Supplementary note: sequence changes in a 75-residue minibinder modelled against an actinomycete SRPBCC family protein

The target was an SRPBCC family protein from Actinomycetes, and the sequence used may be one domain of it. Proteins of this superfamily typically fold around a deep, largely hydrophobic pocket.

Target sequence: MEREWVVEESVAVGAAPEEIYRALRDPRRMRQWSPELFAVWVRGREVVEGTRFVGFNRLGWRVWFTNCEVTAAVPGQAFAFRVSSFGMPVALWGYRIEGTGEGTSRLAEYWEDLRRDHRGAGLVSLLGKVFTGVPAAERARVNRAGMRATLARIKASLESPRDGTRG

Starting binder sequence: QEIIDALIAWLQYIFRQLAARNGDDDDDDGRRFFNELQNVIEAYLRRDDDDDDDAFFELMDRIERIILRYYLRKQ

Folding the sequences together gives this model.
Amino acid sequence: MEREWVVEESVAVGAAPEEIYRALRDPRRMRQWSPELFAVWVRGREVVEGTRFVGFNRLGWRVWFTNCEVTAAVPGQAFAFRVSSFGMPVALWGYRIEGTGEGTSRLAEYWEDLRRDHRGAGLVSLLGKVFTGVPAAERARVNRAGMRATLARIKASLESPRDGTRG
Amino acid sequence: QEIIDALIAWLQYIFRQLAARNGDDDDDDGRRFFNELQNVIEAYLRRDDDDDDDAFFELMDRIERIILRYYLRKQ
């Protein structure tokens, strides 16, 4: 009933914080874990705070793109980016990594809905529904499920020594 | 290549969206909107550049402006 503006999920990962960060720091690799993302173009060679990238997403028969800017790239600790459409804020996505000892970590993923405190909030919410098929009020529920799937895939990738992605 | 496929997939989705609206009204604006998108994407794809970041991000900004113009008129 009540619209959620922030969603956070976490998972224990059998990998050191630096190993997790190396997996997260390149948006091109998000395709391996995200249930929606299927193509990415990153501006420039380095991924640092301020780096822009565009993601192409699919859900069912719907396709859309997101304009993103990296807002945090802190080795072993955090990676985050802001999504905008038409120059207007849409969402903040991010990861936090905390070492838990013995080569293990807690990996959190969070999402914040930014479509509430600016003049364009209604428009970007409407267009989000038009292009993605998900009303703004339902975005948190859909994202929680996707975030759980993403975290599980990251965990599996990092804990598997014979996985083709890194192990 | 991956990006080319993604742009084409997105343009096809836009076409389907506009086709679904044809039963509601005469959509000359929708046809013009789609043609404009197709033209800028095709012009981008004809470029003889290897991985030109500036050209890609300029295209995406231009696509967003075309989208915004169309939907502001539609309310």

All structures and outcomes described here were computed, and none has been tested in the laboratory. Each design was compared with the best design up to that point, called the template.

The site on the target combined neighbouring strands, carrying Phe38 to Val42, Arg52 to Phe56 and Arg62 to Phe65, with a helix containing Leu123 to Phe131. It was rich in aromatic and aliphatic side chains, with arginines (Arg31, Arg43, Arg52, Arg62) among them. The starting binder met it with helix 1 and helix 3. From helix 1, binder Ile3, Ala6, Leu7, Trp10 and Tyr13 lay against the strands, and Tyr13 also reached target Phe131. From helix 3, binder Phe56, Phe57 and Met60 covered target Trp41, Val54 and their neighbours, while binder Glu2, Asp54 and Asp61 formed salt bridges with target Arg31, Arg43 and Arg52.

The first design carried Asp54Ser + Phe56Leu + Phe57Gln, all on helix 3. In the template, Asp54 paired with target Arg43, Phe56 packed against target Trp41, Val54 and Phe56, and Phe57 covered a wider patch from target Trp41 to Val54. Applied to this binder, the three mutations were predicted to be strongly detrimental to binding the target, and the template was kept. No trustworthy complex was modelled, so new contacts cannot be described. The set removed a negative charge facing an arginine and two aromatic rings from a hydrophobic patch, which may explain the loss, though not which mutation mattered most.

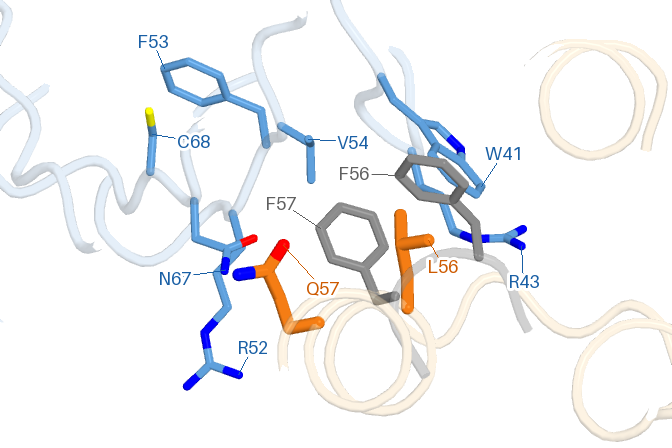
Close-up of Phe57Gln and Phe56Leu near target Trp41, Arg43, Arg52, Phe53 and Val54, with the old side chains in gray, the new ones in orange and the target's residues in blue. Throughout, dashed lines are the polar contacts of just the one model drawn; the text goes by what most predictions agree on, which may be fewer bonds.

The next design carried Phe56Arg + Glu64Ala. Binder Phe56 had the contacts just described. Glu64 packed on target Phe65, Ser85 and Phe86, and hydrogen-bonded to target Asn67 and to the backbone of target Phe86. After Phe56Arg + Glu64Ala, the affinity for the target was predicted to be much lower, and the template stood. Again the binder could not be placed reliably. A charged side chain in a largely hydrophobic patch is a plausible cause, but the loss of Glu64's polar group came with it.

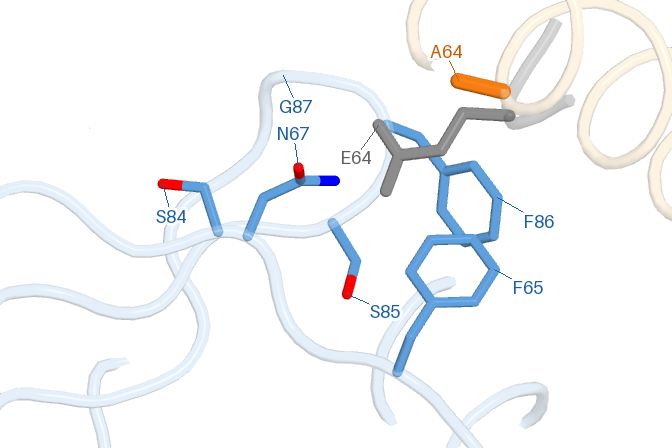
Close-up of Glu64Ala, the variant laid onto the earlier design's pose, with target Phe65, Asn67, Ser85 and Phe86.

Asp61Glu + Ile63Met + Tyr71Phe followed. Binder Asp61 made a salt bridge with target Arg52, Ile63 packed on target Phe65, and Tyr71 packed on target Leu127, Val130 and Phe131. The consequences of this combination for binding are reported here: binding was predicted to worsen greatly, and the template was retained. Met63 and Phe71 kept the contacts of the residues they replaced, but Glu61 held no steady contact. Elsewhere, binder Ile3 lost target Phe56, and the hydrogen bonds from binder Gln17 to the backbone of target Val130 and from binder Asp53 to target Trp41 disappeared. The lost salt bridge may have contributed, but these contacts do not fully explain so large a drop.

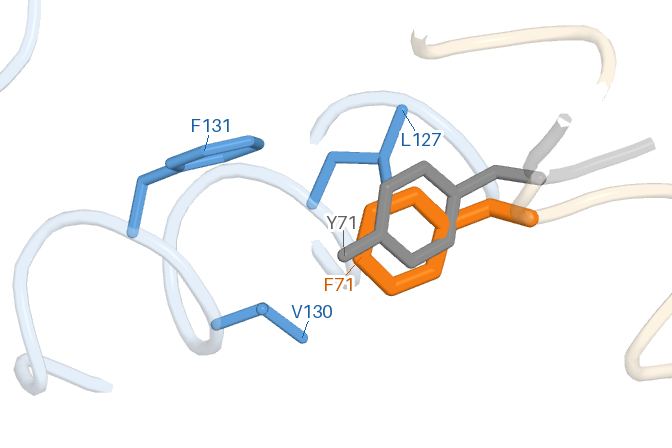
Close-up of Tyr71Phe beside target Leu127, Val130 and Phe131.

Ile3Leu + Tyr13Val + Leu68Val was then tried. Binder Ile3 packed on target Val40, Trp41 and Phe56, and Leu68 on target Phe86. Tyr13 packed on target Trp61, Arg62, Val63 and Phe131, with hydrogen bonds to Arg62 and to the backbone of Phe131. Applied to this binder, the combination was predicted to be highly detrimental to binding the target, so the template did not change. The modelled complex was too uncertain to read. Valine is smaller than tyrosine and has no ring, so lost coverage at position 13 is one possible reason.

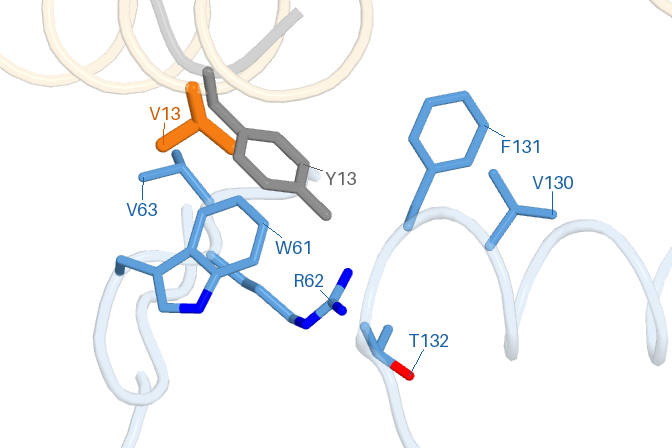
Close-up of Tyr13Val, the variant laid onto the earlier design's pose, with target Trp61, Arg62, Val63 and Phe131.

Glu2Ile + Ala6Ser + Glu64Asn came next. Binder Glu2 packed on target Arg31 and Ala39, paired with Arg31 and hydrogen-bonded to the backbone of target Val40. Ala6 packed on target Phe38 and Phe56, and Glu64 had its polar contacts around target Asn67 and Phe86. After these mutations, the affinity for the target was predicted to be lower, and the template stayed in place. The binder shifted on the target. Ile2 and Ser6 had no steady contact, while Asn64 hydrogen-bonded to the backbone of target Phe65 and packed on target Phe65, Phe86 and Phe131. The loss of Glu2's charge opposite Arg31 may have helped to loosen this end of helix 1.

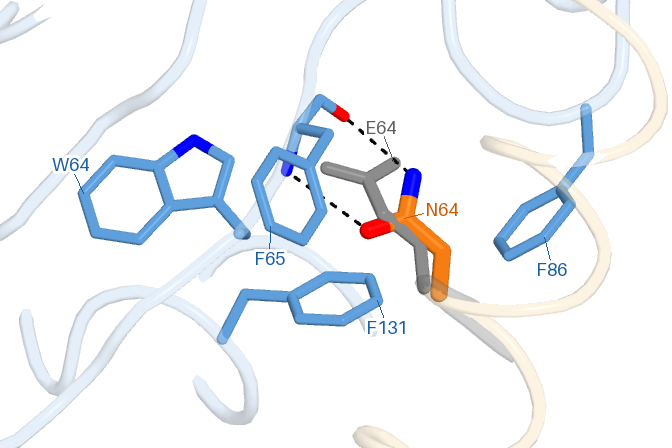
Close-up of Glu64Asn, the old binder laid onto the new pose, with target Trp64, Phe65, Phe86 and Phe131.

The following design carried Ile3Gln + Phe57Met + Ile67Phe. Binder Ile3 and Phe57 lay on the strands as before, and Ile67 packed on target Phe65, Phe86 and Phe131. The combination had this consequence for binding: it was predicted to worsen, and the template was not replaced. Gln3 kept only target Trp41, Met57 kept only target Trp41 and Arg52, and Phe67 lost target Phe65. Binder Glu2 and Leu7 also gave up contacts. A polar glutamine would be expected to suit the hydrophobic surface less well than isoleucine.

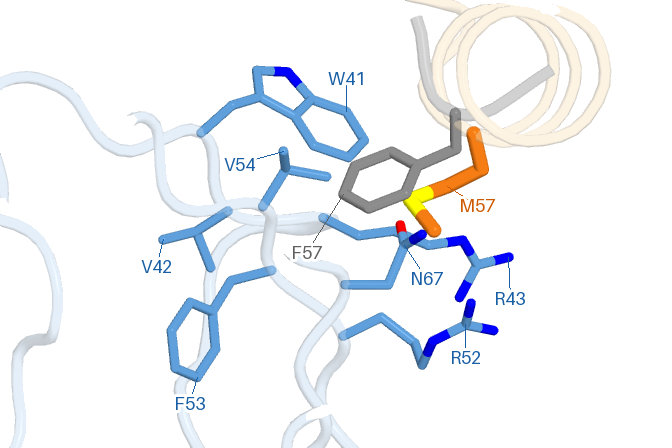
Close-up of Phe57Met with target Trp41, Arg43, Arg52, Phe53 and Val54.

Gln17Leu + Ala20Arg changed the far part of helix 1. Binder Gln17 hydrogen-bonded to the backbone of target Val130, and Ala20 made no steady contact. Applied to this binder, the pair was predicted to be beneficial for binding the target, and the design became the new template. Leu17 packed on target Phe131 and Arg20 on target Trp61. A nonpolar side chain facing Phe131 and a longer one reaching Trp61 may both have helped, but their shares cannot be separated.

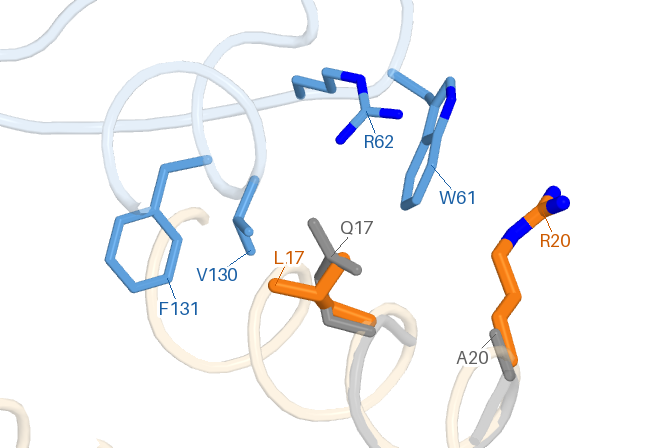
Close-up of Gln17Leu and Ala20Arg with target Trp61, Arg62, Val130 and Phe131.

On this template, Tyr13Met + Phe56Ala + Ile67Trp was built. Binder Tyr13 and Phe56 had the contacts given above, and Ile67 now packed on target Phe86 and Phe131. After the three mutations, the affinity for the target was predicted to be much lower, leaving the template as it was. No dependable complex was obtained. Replacing Phe56 with alanine removes most of a side chain from a hydrophobic patch, a likely but unisolated cause.

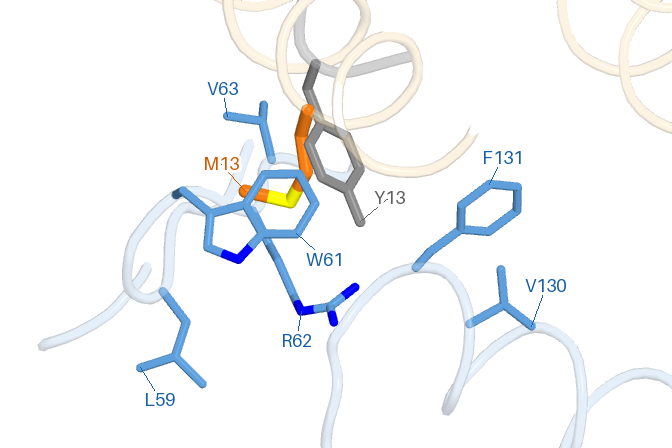
Close-up of Tyr13Met, the variant laid onto the earlier design's pose, with target Trp61, Arg62, Val63 and Phe131.

Phe57Leu + Met60Ser + Ile63Glu altered three neighbouring helix 3 positions. Binder Phe57 packed on target Trp41, Arg43, Arg52, Phe53 and Val54, Met60 on target Val54, Phe56 and Phe65, and Ile63 on target Phe65. What the set did to binding is reported here: binding was predicted to worsen greatly, and the template was kept. The model could not settle on a complex. Serine and glutamate put polarity and charge where the target offers mainly hydrophobic groups, which probably counted against the design.

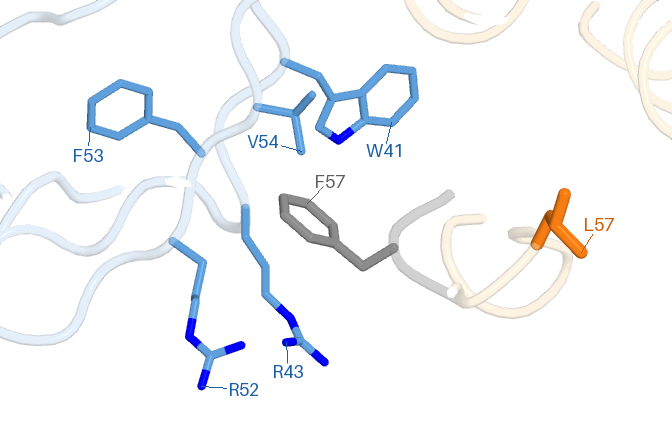
Close-up of Phe57Leu, the variant laid onto the earlier design's pose, with target Trp41, Arg43, Arg52, Phe53 and Val54.

Asp51Glu + Asp54Ile + Glu64Arg was next. Binder Asp51, in the loop before helix 3, only grazed target Trp41. Asp54 paired with target Arg43, and Glu64 bonded to target Asn67 and the backbone of target Phe86. Applied to this binder, the set was predicted to be severely detrimental to binding the target, and the template remained. The pose was again unreliable. Losing the negative charge of Asp54 opposite Arg43 is one plausible reason; reversing the charge at position 64 is another change that cannot be ruled out.

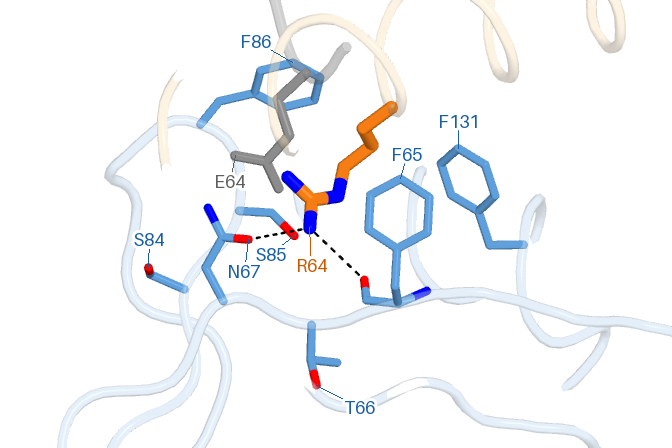
Close-up of Glu64Arg with target Phe65, Asn67, Ser85 and Phe86.

Glu2Trp + Trp10Met + Leu17Val returned to helix 1. Binder Glu2 paired with target Arg31 and packed on target Ala39, Trp10 packed on target Val63, Trp64 and Phe65, and Leu17 packed on target Phe131. After this combination, the affinity for the target was predicted to be far lower, so the template was unchanged. Trp2 kept only Ala39, Met10 kept all three of its contacts, and Val17 packed on target Val130 instead. Binder Arg20 lost target Trp61, and Asp53 lost its hydrogen bond to target Trp41. The missing charge pair at position 2 may have played a part, but the contacts do not account for the size of the fall.

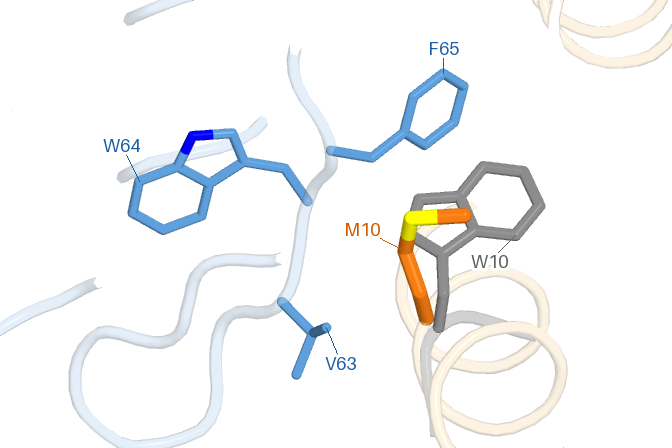
Close-up of Trp10Met with target Val63, Trp64 and Phe65.

Tyr13Met + Asp53Glu + Ile67Ala was then examined. Binder Tyr13 and Ile67 had their earlier contacts. Asp53 hydrogen-bonded to target Trp41 and to the backbone of target Gly44, and packed on target Arg43. The effect of these mutations on binding was as follows: binding was predicted to worsen, and the template held its place. Met13 kept the packing but neither hydrogen bond. Glu53 gained a salt bridge with Arg43 and lost the bond to Trp41, while Ala67 scarcely reached target Phe131. The small alanine probably left part of the Phe86 and Phe131 surface uncovered.

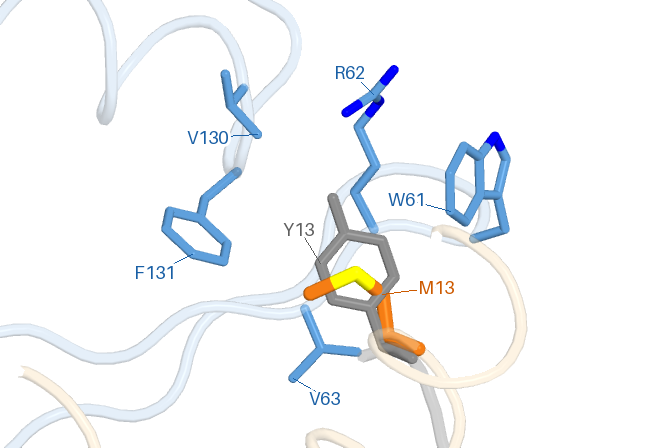
Close-up of Tyr13Met with target Trp61, Arg62, Val63, Val130 and Phe131.

Ala6Tyr + Asp51Ile enlarged two side chains. Binder Ala6 packed on target Phe38 and Phe56, and Asp51 only grazed target Trp41. Applied to this binder, the pair was predicted to be detrimental to binding the target, and the template was not updated. Tyr6 added a contact with target Ala39, and Ile51 packed on Trp41. However, binder Glu2 lost both its salt bridge with target Arg31 and its packing on Ala39, and Leu7 lost target Phe56. The bulk of tyrosine may have displaced these neighbours.

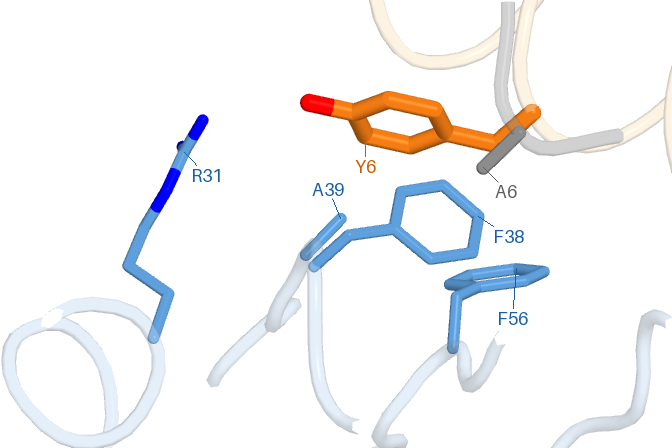
Close-up of Ala6Tyr with target Arg31, Phe38, Ala39 and Phe56.

Trp10Phe + Tyr13Phe + Asp50Lys came next. Binder Trp10 packed on target Val63, Trp64 and Phe65. Tyr13 packed on target Trp61, Arg62, Val63 and Phe131 and made its two hydrogen bonds, while loop residue Asp50 had no steady contact. After the three mutations, the affinity for the target was predicted to be higher, and this design became the template. Phe10 and Phe13 kept all the packing of their predecessors, although the hydrogen bonds at position 13 were gone. Lys50 only brushed target Trp41. Binder Ala9 gained target Val63, and Leu17 gained target Val130. Nonpolar aromatic rings appear to suit this surface, though the contribution of Asp50Lys is unknown.

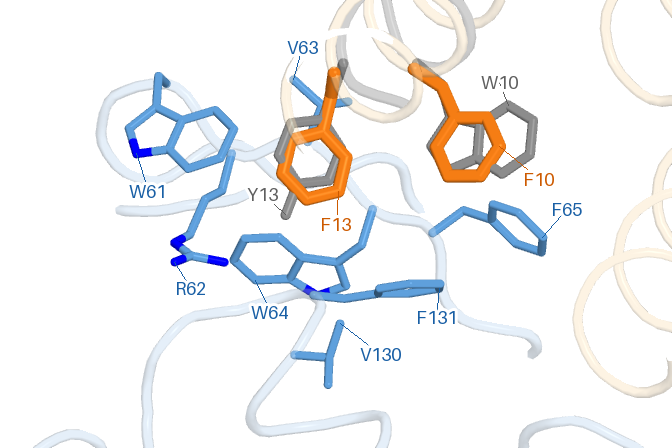
Close-up of Tyr13Phe and Trp10Phe with target Trp61, Arg62, Val63, Trp64, Phe65 and Phe131.

Glu2Met + Asp51Tyr was tested on that template. Binder Glu2 packed on target Arg31 and Ala39, paired with Arg31 and hydrogen-bonded to the backbone of target Val40, and Asp51 grazed target Trp41. The pair's consequences for binding are reported here: binding was predicted to hold at about the same level, and the template was not replaced. Met2 kept the packing on Arg31 and Ala39 without the polar contacts, and Tyr51 still only grazed Trp41. Retained packing may have offset the lost charge pair.

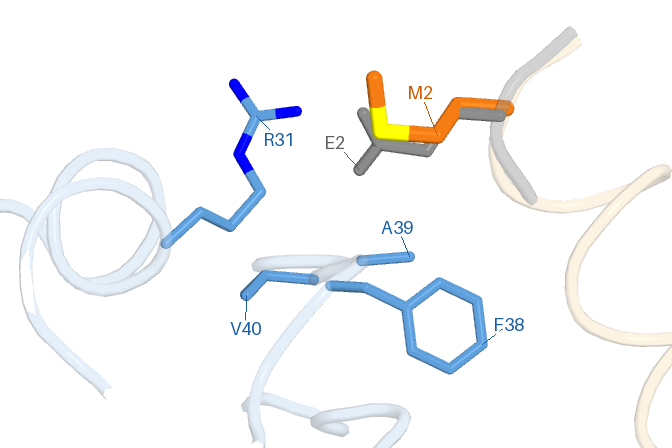
Close-up of Glu2Met, from the design with Asp51Tyr, with target Arg31, Phe38, Ala39 and Val40.

Glu2Met was also combined with Met60Ile. Binder Met60 packed on target Val54, Phe56 and Phe65. Applied to this binder, Glu2Met + Met60Ile was predicted to be roughly neutral for binding the target, and the template was carried on unchanged. Met2 again kept Arg31 and Ala39. Ile60 kept Val54 and Phe65 but not Phe56, and binder Glu64 lost its hydrogen bond to target Asn67. Isoleucine is also nonpolar, which may be why the exchange was tolerated.

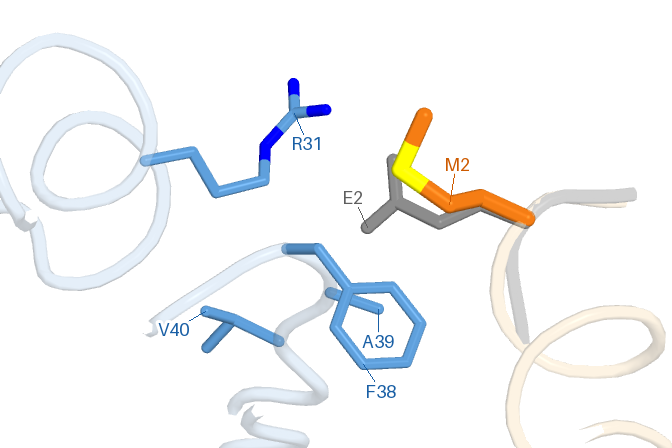
Close-up of Glu2Met, from the design with Met60Ile, with target Arg31, Phe38, Ala39 and Val40.

Ile3Leu + Leu7Pro followed. Binder Ile3 packed on target Trp41 and Phe56, and Leu7 on target Phe56. After the two mutations, the affinity for the target was predicted to be much lower, and the template stayed. The binder moved: Leu3 had no steady contact, Pro7 packed on target Trp41, and binder Glu2 lost its packing and salt bridge at target Arg31. New salt bridges from binder Asp53 to target Arg43 and from Asp54 to target Arg52 did not compensate. Proline is poorly suited to the middle of a helix, a likely contributor.

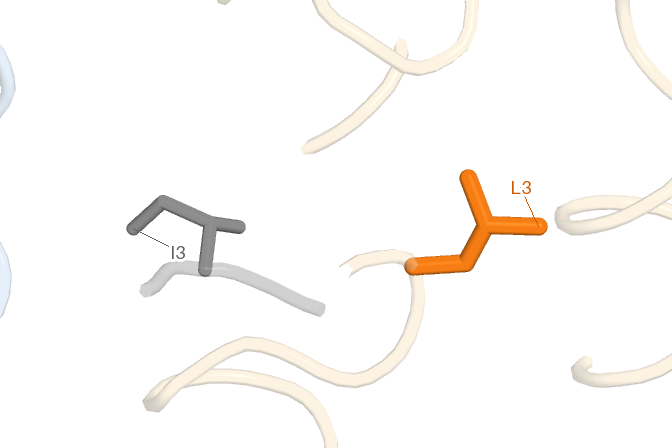
Close-up of Ile3Leu, the old binder laid onto the new pose, with no target residue close enough to be drawn.

Arg20Ile + Asp51Trp + Asp52Tyr was also modelled. Binder Arg20 packed on target Trp61, while loop residues Asp51 and Asp52 only grazed target Trp41. The outcome of this combination was as follows: binding was predicted to worsen, and the template was kept. Ile20 still packed on Trp61 and Trp51 now packed on Trp41, but Tyr52 had no steady contact. Binder Asp53 lost its hydrogen bonds to Trp41 and to the backbone of target Gly44. The bulky loop residues may have disturbed Asp53.

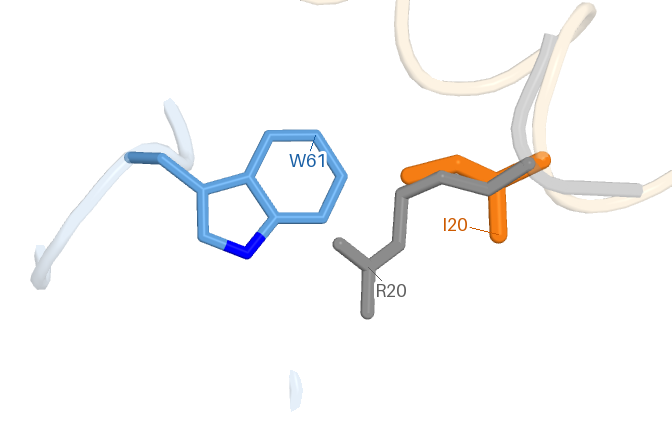
Close-up of Arg20Ile with target Trp61.

The best design overall was the one that introduced Trp10Phe + Tyr13Phe + Asp50Lys on top of Gln17Leu + Ala20Arg. It was predicted to bind better than the starting binder, with a confidently modelled interface.

Final binder sequence: QEIIDALIAFLQFIFRLLARRNGDDDDDDGRRFFNELQNVIEAYLRRDDKDDDDAFFELMDRIERIILRYYLRKQ

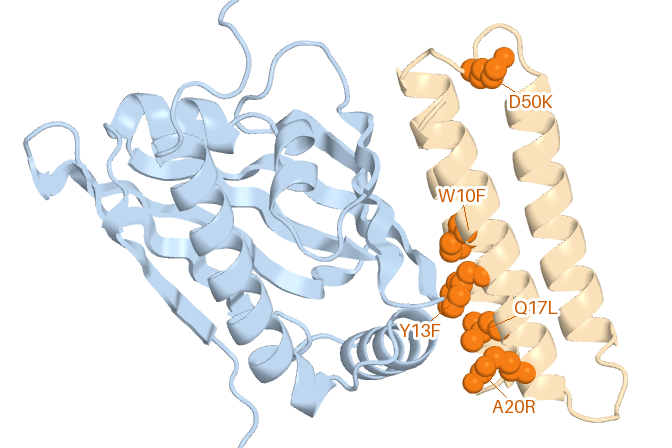
The whole final complex, with the target in pale blue, the binder in pale orange and the side chains that differ from the start as orange spheres.

Taken together, the predictions favor a binder that covers this target's hydrophobic strands and the Phe131 end of its helix with well-fitted nonpolar side chains. Because every design changed at least two residues, the lessons for single positions remain provisional. On helix 1, they favor isoleucine at 3, a small alanine at 6, phenylalanine at 10 and 13, leucine at 17 and arginine at 20. Leucine or glutamine at 3, and valine or methionine at 13, appeared only in designs that fell behind. Position 2 looked more flexible, since methionine was tolerated in two different pairings, whereas isoleucine and tryptophan occurred only in weaker designs.

On helix 3, the predictions favor keeping phenylalanine at 56 and 57, facing target Trp41 and Val54, a nonpolar residue such as methionine or isoleucine at 60, and isoleucine at 63 and 67. Acidic residues at 53 and 54 suit target Arg43, and glutamate at 64 suits target Asn67 and the backbone of Phe86; every replacement tried at these three positions was in a design predicted to be worse. The changes to avoid are polar or charged side chains in the hydrophobic patch, proline within helix 1, and bulk that costs neighbouring contacts. Added contacts alone were not a reliable guide, since several designs gained some and were still predicted to bind less well.